The surface that this nanobody covers on its target, a DUF4252 domain-containing protein from Lutibacter, is built from helices and adjoining loops. It mixes aromatic and aliphatic side chains with polar and charged ones.

Target sequence: MKIVALFFLTIAFLTSNPTLDAVRKEFPNITSEAQADDFIAGLSNSNTAEAKGYIAAMNFMKSRFVGFPFTKLKYFKLGKNQLDEVIANNPKNLEMRYIRYLMQKQIPDFLGYHQNIDEDFKAIIAGFKKYDLATSLKIKIVSNMLLVDNLTETEKSELNKLKQNL

Starting nanobody: DVQLVESGGGSVQAGGSLRLSCAASGRTYNIFARAWFRQAPGKEREFVVAIFAAFGYTSYADSVKGRFTISVDNAKDTVYLQMNSLKPEDTAVYYCAASRGFTVREGYLDYWGLGTQVTVSS

Co-folded model of the target and the binder:
């Protein structure tokens, strides 16, 4: 009596989006509106916080590629509102706080979007080592934060310590 | 696609004035912000001033506030830097720069001029 062993094929739910992997690699180096729109389109079928946060980032970046000033402001406001909503609904998502930190550190004061810089920075410093994210991506994120040209000496020191401990 | 050319540099005694110009040519319709940076010998390049003319917003470094004034001639695609009450510490190569976006941080500026020397003697 031969027992046929049926192996259960466990279909692992795919947790990665190929478009998410690609935008993580390219951000913040977006070079055209078309590239940003392609990323938005590829992320729009996902309901994850990460997909929504990178859509917000692409909308921020689109302001660079349009000529009309109030259209630039429209994209800024769209990205701001989307990113703030994602973080409000996912306050422990440190990758989204990183995106907001980059945006708030780099925009001019008259846009009134600087309120969360210290909050987001402290959350990243405190939690990033144990955060559930690929180590190579964590190193890239901290390296992108180190490229911000208005870092204080304390911020530089804390980021370098974090990078060394990843 | 965009070229920036500075002019108006030179030598002046402390307390004097100079006016720098930065003419933009090429595909200038995408330029949103204009800025001046400077680099003194042996120092890193530093922010001086930015203008977002479409919003009527200017931002000056603390070291130049009240002495320097930025202005724009949109018809000529030219920005000006009026430098008054000059000090020896203002001696530097002055660079104009431009951005297509909201940020005027050095690493995010899209276009740079070659620079013009300003020398302020004691």
């Amino acid at each position: 009596m031969k027992i046929v062993a049926l192996f259960f094929l466990t279909i692992a739910f795919l947790t990665s989006n190929p478009t998410l992997d690609a935008v993580r690699k390219e951000f913040p180096n977006i070079t055209s509106e078309a590239q940003a729109d392609d990323f938005i389109a590829g992320l729009s079928n996902s309901n994850t916080a990460e997909a929504k946060g990178y859509i917000a980032a692409m909308n921020f970046m689109k302001s660079r590629f349009v000529g009309f000033p109030f259209t630039k402001l429209k994209y800024f406001k769209l990205g701001k509102n989307q990113l703030d909503e994602v973080i409000a609904n996912n306050p422990k998502n440190l990758e989204m706080r990183y995106i907001r930190y980059l945006m708030q550190k780099q925009i001019p004061d008259f846009l009134g979007y600087h309120q969360n810089i210290d909050e987001d920075f402290k959350a990243i410093i405190a939690g990033f080592k144990k955060y559930d994210l690929a180590t190579s991506l964590k190193i890239k994120i901290v390296s992108n934060m180190l490229l911000v040209d208005n870092l204080t000496e304390t911020e530089k020191s804390e980021l370098n310590k974090l990078k060394q401990n990843l | 696609d965009v070229q920036l050319v500075e002019s108006g540099g030179g030598s002046v005694q402390a307390g004097g004035s100079l006016r720098l110009s930065c003419a933009a040519s090429g595909r200038t319709y995408n330029i949103f912000a204009r800025a001046w940076f400077r680099q003194a010998p042996g120092k890193e390049r530093e922010f001086v001033v930015a203008i977002f003319a479409a919003f009527g917003y200017t931002s000056y470094a603390d070291s130049v506030k009240g002495r320097f004034t930025i202005s724009v001639d949109n018809a000529k695609d030219t920005v000006y830097l009026q430098m008054n009450s000059l000090k020896p510490e203002d001696t530097a190569v002055y660079y104009c720069a431009a951005s297509r976006g909201f940020t005027v941080r050095e690493g995010y500026l899209d276009y740079w001029g070659l620079g013009t020397q300003v020398t302020v003697s004691s």

All structures and changes in binding described here come from computation, with nothing measured in the laboratory. Residues are numbered sequentially along each chain, without an antibody numbering scheme. Each round makes one substitution in the parent, the best design so far, and is compared with it.

Round 1. The binder's S99, in CDR3, only grazes target R64. What does S99→F do?

Result: A predicted loss. The variant cannot be placed on the target with confidence, so its contacts are unknown. A phenyl ring may be too bulky for the space that serine occupies, and S99 stays.

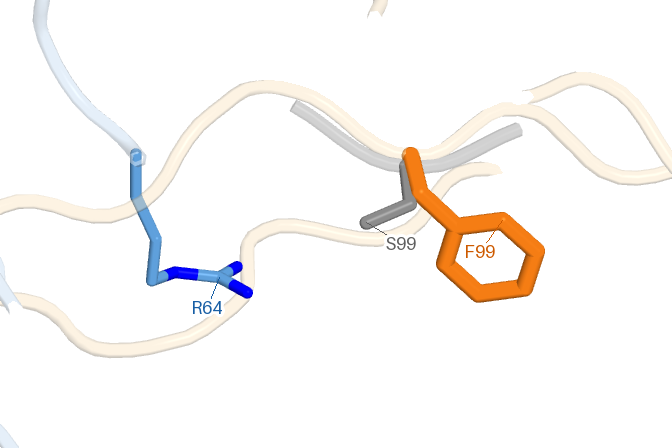
S99→F laid onto the parent's pose, with the old side chain in gray, the new one in orange and target R64 in blue. Throughout, dashed lines are the polar contacts of just the one model drawn; a bond that most other predictions lack is treated as absent in the text.

Round 2. R105 in the binder's CDR3 rests against target Q106, D149 and N150. How does R105→A fare?

Result: The substitution is predicted to strengthen binding and is carried forward. Alanine makes only glancing contact with target Q106 and D149, while binder F102 gains packing against target F110. Removing a long, flexible side chain may let the loop settle better, even though arginine looks a natural partner for aspartate.

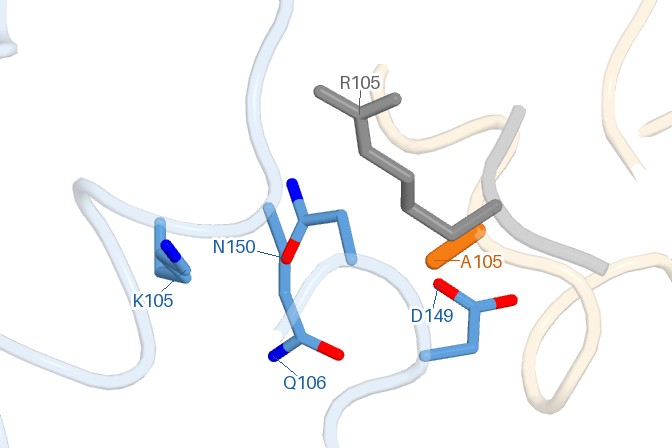
R105→A beside target K105, Q106, D149 and N150.

Round 3. Binder D110, in CDR3, forms a salt bridge with target R64. What follows from D110→I?

Result: A large predicted loss, with no reliable bound arrangement. Isoleucine has no charge to offer arginine, so the missing salt bridge is a likely cause. The parent keeps D110.

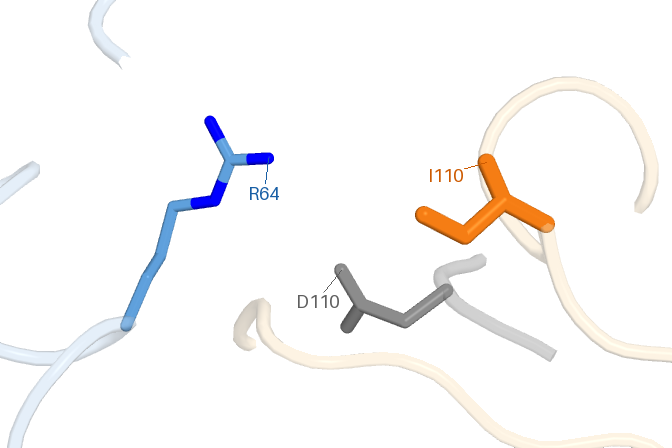
D110→I with target R64.

Round 4. Y108 in the binder's CDR3 lies against target Q106 and makes a backbone hydrogen bond to target R64. What is the effect of Y108→V?

Result: The variant is predicted to bind much more weakly and is set aside. Its position on the target is uncertain, but a short, branched valine probably cannot reach the surface that the tyrosine ring covers.

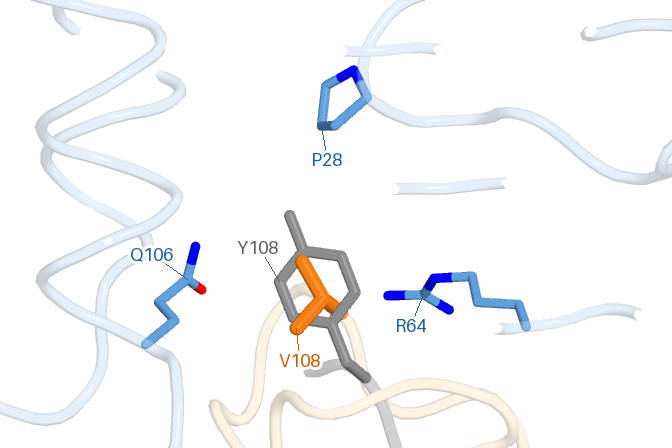
Y108→V near target P28, R64 and Q106.

Round 5. Binder F102, in CDR3, sits among target S63, K72, L73, F110 and L111. What happens with F102→I?

Result: Binding is predicted to weaken sharply, and no dependable complex emerges. Isoleucine is hydrophobic too, which suggests that this largely nonpolar pocket also needs the size or flat shape of the ring. F102 remains.

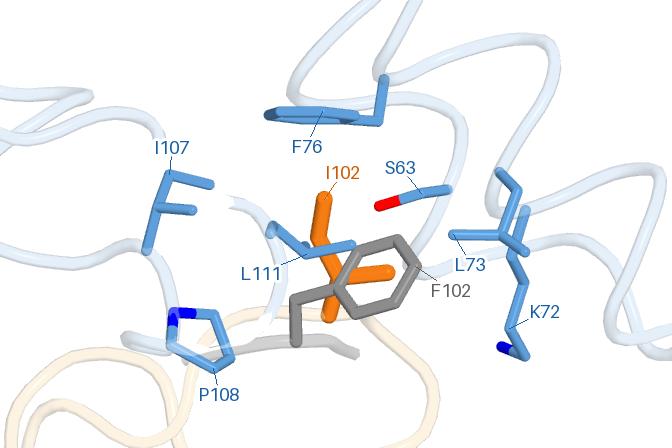
F102→I among target S63, K72, L73, F76, I107, P108 and L111.

Round 6. Leucine branches farther from the backbone than isoleucine. With binder F102 in the same pocket around target L73 and L111, how does F102→L compare with the parent?

Result: This too is a large predicted loss, without a trustworthy placement, and it is discarded. Moving the branch apparently does not make up for the missing aromatic face.

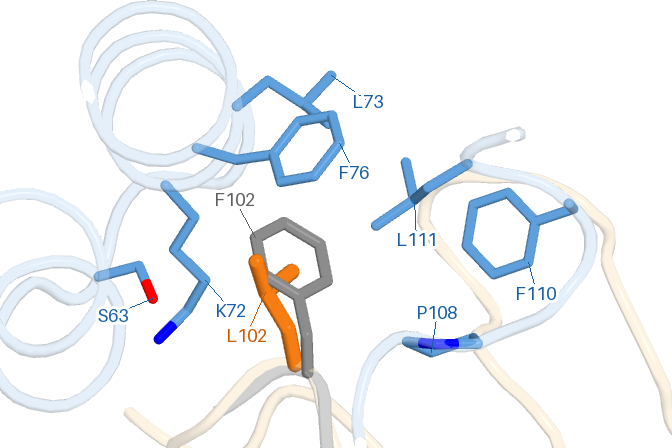
F102→L among target S63, K72, L73, F76, P108, F110 and L111.

Round 7. F102→Y adds a hydroxyl to the binder ring that touches target S63, K72, L73, F110 and L111. What does it do?

Result: The tyrosine variant is predicted to bind far more weakly, and its contacts cannot be established. An aromatic ring alone seems insufficient: the hydroxyl may crowd the pocket or be buried without a hydrogen-bond partner. The parent retains phenylalanine.

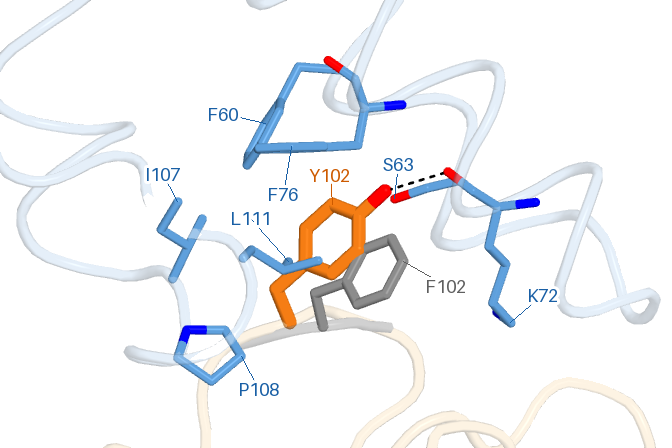
F102→Y among target F60, S63, K72, F76, I107, P108 and L111.

Round 8. D110→Q puts a neutral amide where the binder's aspartate pairs with target R64. How does the design respond?

Result: With a large predicted loss and no well-defined binding mode, so D110 stays. Glutamine can form hydrogen bonds yet fares poorly, as isoleucine does, which points to the negative charge as the useful feature.

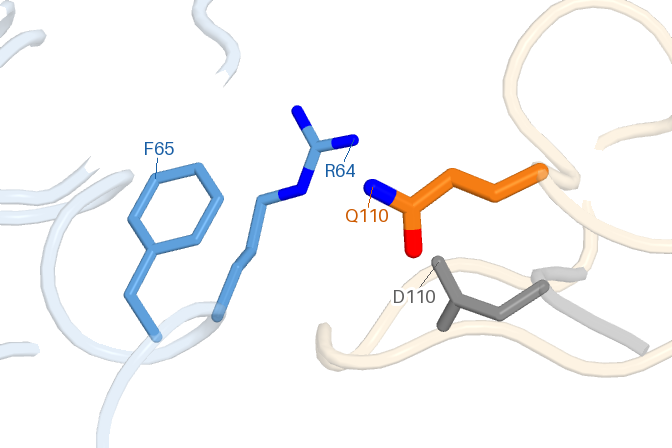
D110→Q beside target R64 and F65.

Round 9. Binder S99 is at the edge of contact with the positively charged target R64. What comes of S99→E?

Result: The substitution is predicted to weaken binding greatly and is dropped. There is no credible complex in which to look for a new salt bridge. As with phenylalanine, room near the base of CDR3 may be lacking, and burying a charge could add to the cost.

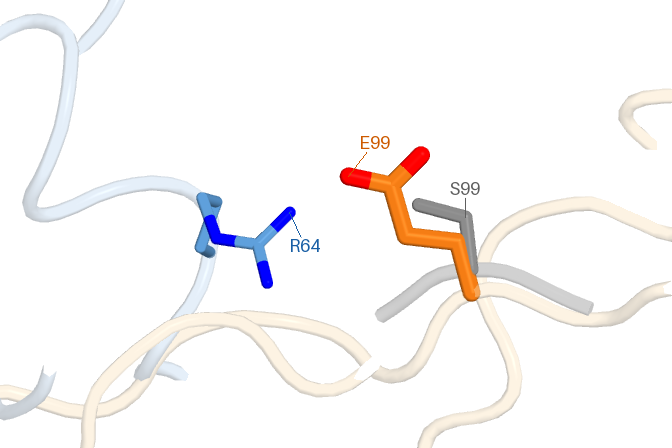
S99→E superimposed on the parent's pose, with target R64.

Round 10. Binder Y108 contacts target Q106 and, through its backbone, target R64. What does Y108→Q bring?

Result: A large predicted loss that leaves the binder's placement in doubt. A flexible polar chain is probably a poor replacement for a broad, rigid ring. The parent is unchanged.

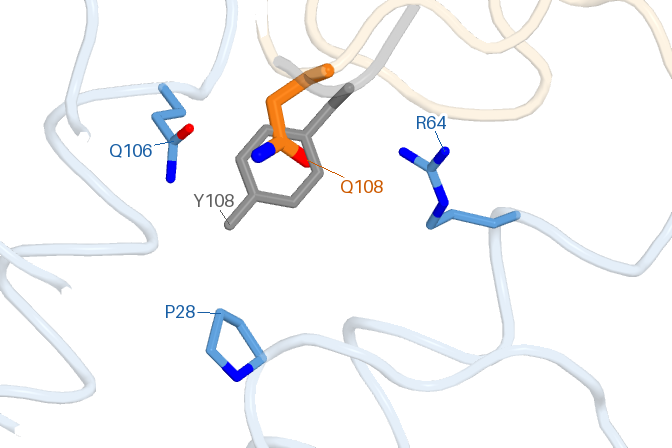
Y108→Q near target P28, R64 and Q106.

Round 11. Y108→H gives the binder a different aromatic ring at the position touching target Q106 and R64. How does it fare?

Result: Much weaker binding is predicted, again without a convincing complex, and the substitution is not kept. Histidine is smaller and more polar than tyrosine. Together with valine and glutamine, it suggests that the amount of packing surface matters here.

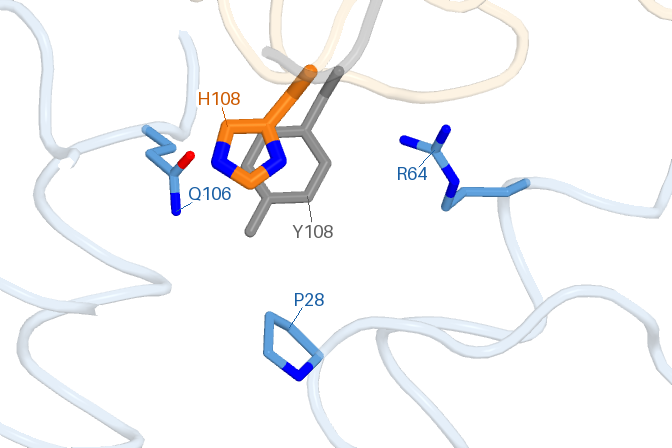
Y108→H near target P28, R64 and Q106.

Round 12. S99→T adds a methyl group to the binder serine that brushes target R64. What is the outcome?

Result: The variant is predicted to bind more weakly, and how it would sit is unclear. The sparse contact of serine does not explain this. Phenylalanine, glutamate and threonine are all larger, so limited room within the binder is a plausible reason. S99 is retained.

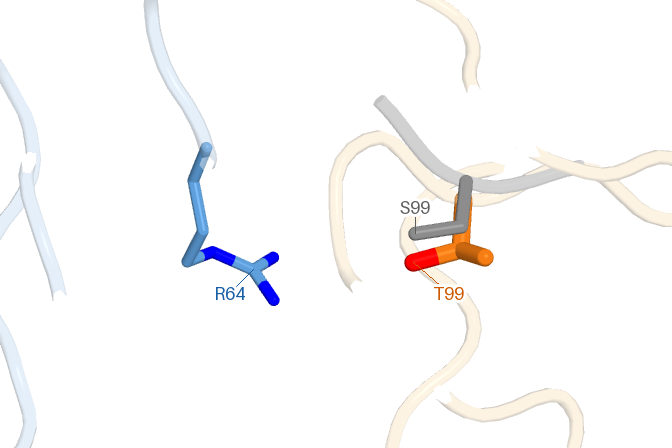
S99→T with target R64.

Round 13. Binder Y108 leans on target Q106 and has its backbone hydrogen bond to target R64. What happens with Y108→W?

Result: A large predicted gain, and this design, which also carries A105, becomes the parent. Tryptophan packs against target P28, M61 and R64 and forms a hydrogen bond to Q106. Nearby, binder A105 now rests on target D149, and the backbone of binder G107 hydrogen-bonds to that same aspartate. The larger indole probably reaches nonpolar surface that the smaller side chains miss, while its ring NH suits a polar neighbour.

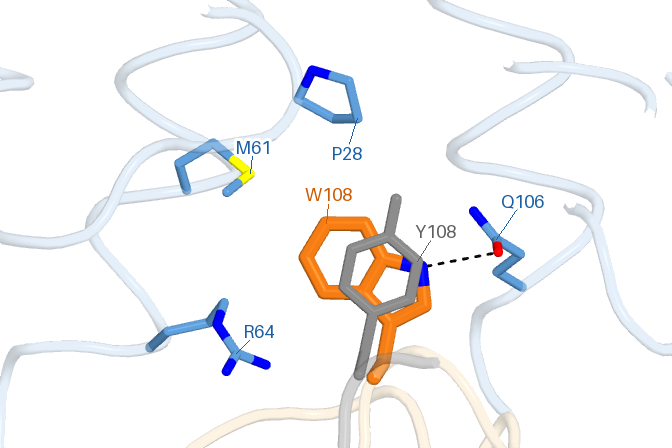
Y108→W among target P28, M61, R64 and Q106.

Round 14. V104 in the binder's CDR3 has no consistent contact with the target. What does V104→N do?

Result: It is predicted to weaken binding substantially, with no secure placement, so valine stays. Target contacts offer no explanation. Valine may support the shape of the loop through nonpolar packing that asparagine cannot supply.

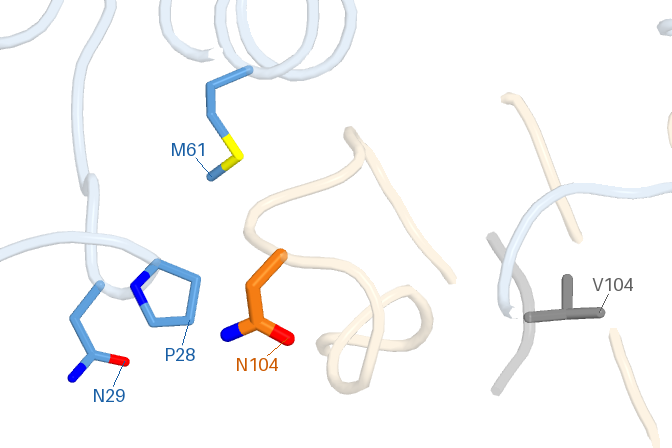
V104→N laid onto the parent's pose, near target P28, N29 and M61.

Round 15. Binder G101, in CDR3, makes only faint contact with target R64. How does G101→E turn out?

Result: The predicted loss is large, the bound arrangement is unresolved, and G101 is kept. Glycine fits tight spaces and allows unusual backbone angles. A glutamate may clash or distort the loop next to binder F102, outweighing any attraction to the arginine.

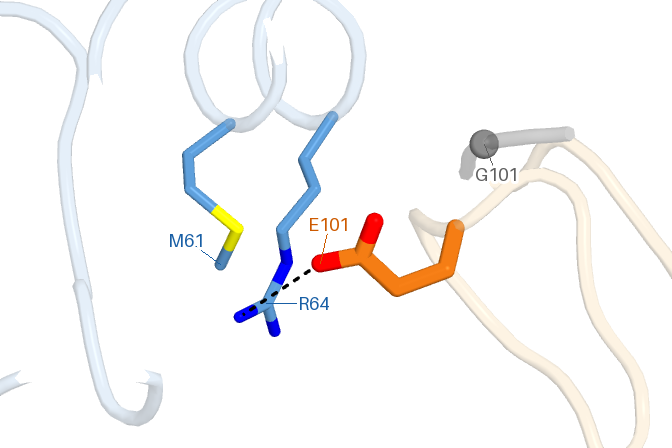
G101→E beside target M61 and R64.

Round 16. In the current parent, binder F102 touches target S63, K72, L73, F76, P108, F110 and L111. What follows from F102→S?

Result: The variant is predicted to bind much more weakly and yields no reliable complex. A small polar serine would presumably leave the hydrophobic pocket mostly empty. The parent stands.

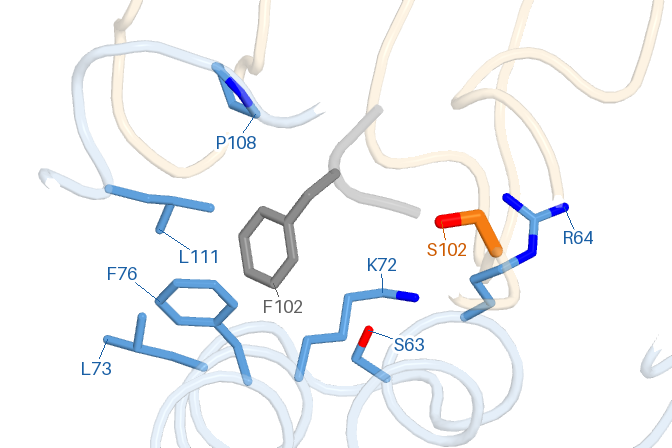
F102→S superimposed on the parent's pose, among target S63, R64, K72, L73, F76, P108 and L111.

Round 17. F32 in the binder's CDR1 lies against target P69 and K72. What is the effect of F32→L?

Result: The design is predicted to bind more tightly and becomes the parent. Leucine keeps the packing against P69 and K72. Binder N30 gains a hydrogen bond to target K72, while binder F102 loses its contact with target P108. The smaller hydrophobic side chain may let CDR1 fit more closely around the lysine.

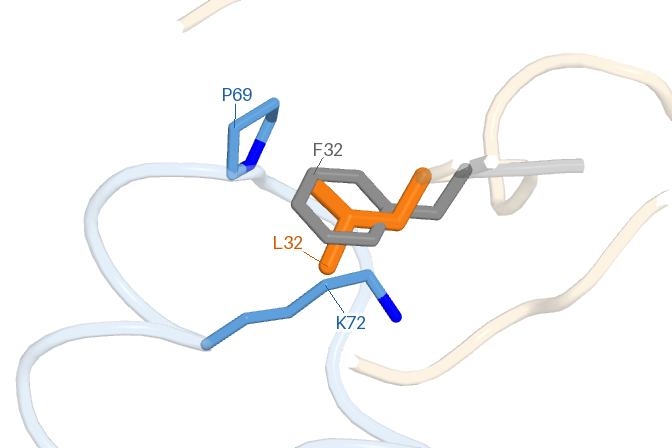
F32→L beside target P69 and K72.

Round 18. Binder D110 still forms its salt bridge with target R64. What does D110→Y do?

Result: A large predicted loss, so D110 remains. Tyrosine hydrogen-bonds to R64 and packs against it, and new packing appears between binder N30 and target G67 and between binder W108 and target Q106. However, N30 loses its hydrogen bond to target K72. Binder R100 gives up its packing on target F65, though it also escapes the nearby like charge of R64. As with isoleucine and glutamine, the missing negative charge is the likely cause, and the added contacts do not appear to compensate.

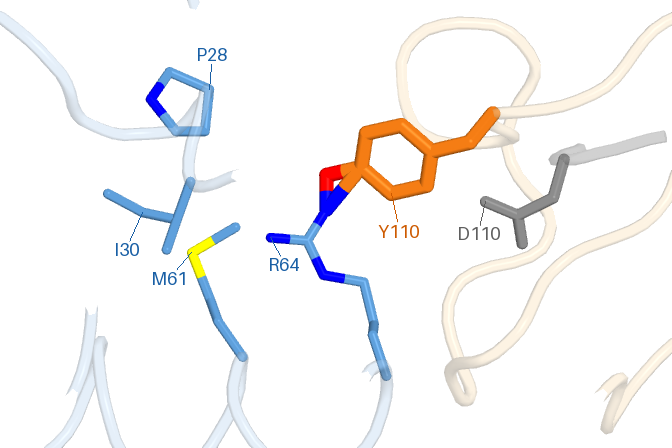
D110→Y near target P28, I30, M61 and R64.

The best design overall is the one from round 17, which combines R105→A, Y108→W and F32→L. It is predicted to bind far more tightly than the starting nanobody, and its interface is modelled with confidence.

Final sequence: DVQLVESGGGSVQAGGSLRLSCAASGRTYNILARAWFRQAPGKEREFVVAIFAAFGYTSYADSVKGRFTISVDNAKDTVYLQMNSLKPEDTAVYYCAASRGFTVAEGWLDYWGLGTQVTVSS

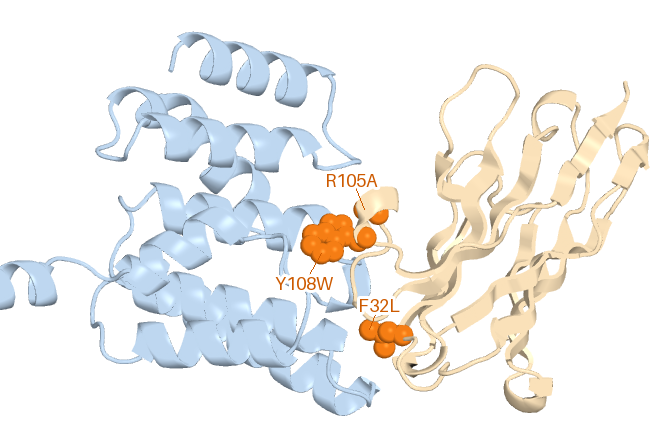
The whole final complex, with the target in pale blue, the binder in pale orange and the side chains that differ from the start as orange spheres.

Against this target, the predictions favor an interface carried by two aromatic side chains and a charge pair in CDR3. Binder position 102 wants phenylalanine in the pocket lined by target L73, F76, F110 and L111, where isoleucine, leucine, tyrosine and serine all bring large predicted losses. Binder position 108 does best with tryptophan, which spans target P28, M61 and R64 and hydrogen-bonds to Q106. Binder position 110 wants the negative charge of aspartate opposite target R64.

Around this core, the predictions favor trimming in two places: alanine at binder 105, next to target D149, and leucine at binder 32, against target P69 and K72. In CDR2, binder F52, A54, F55 and Y57 cover the nonpolar patch of target P69, L73, P108 and F110, although no round tests them.

The changes to avoid, by these predictions, are replacing the phenyl ring at binder 102, shrinking the side chain at 108 and neutralizing 110. Binder S99, G101 and V104 are also best left as they are. They have little or no contact with the target, yet every substitution tried there is predicted to weaken binding, possibly because they hold CDR3 in the shape that presents its main contacts.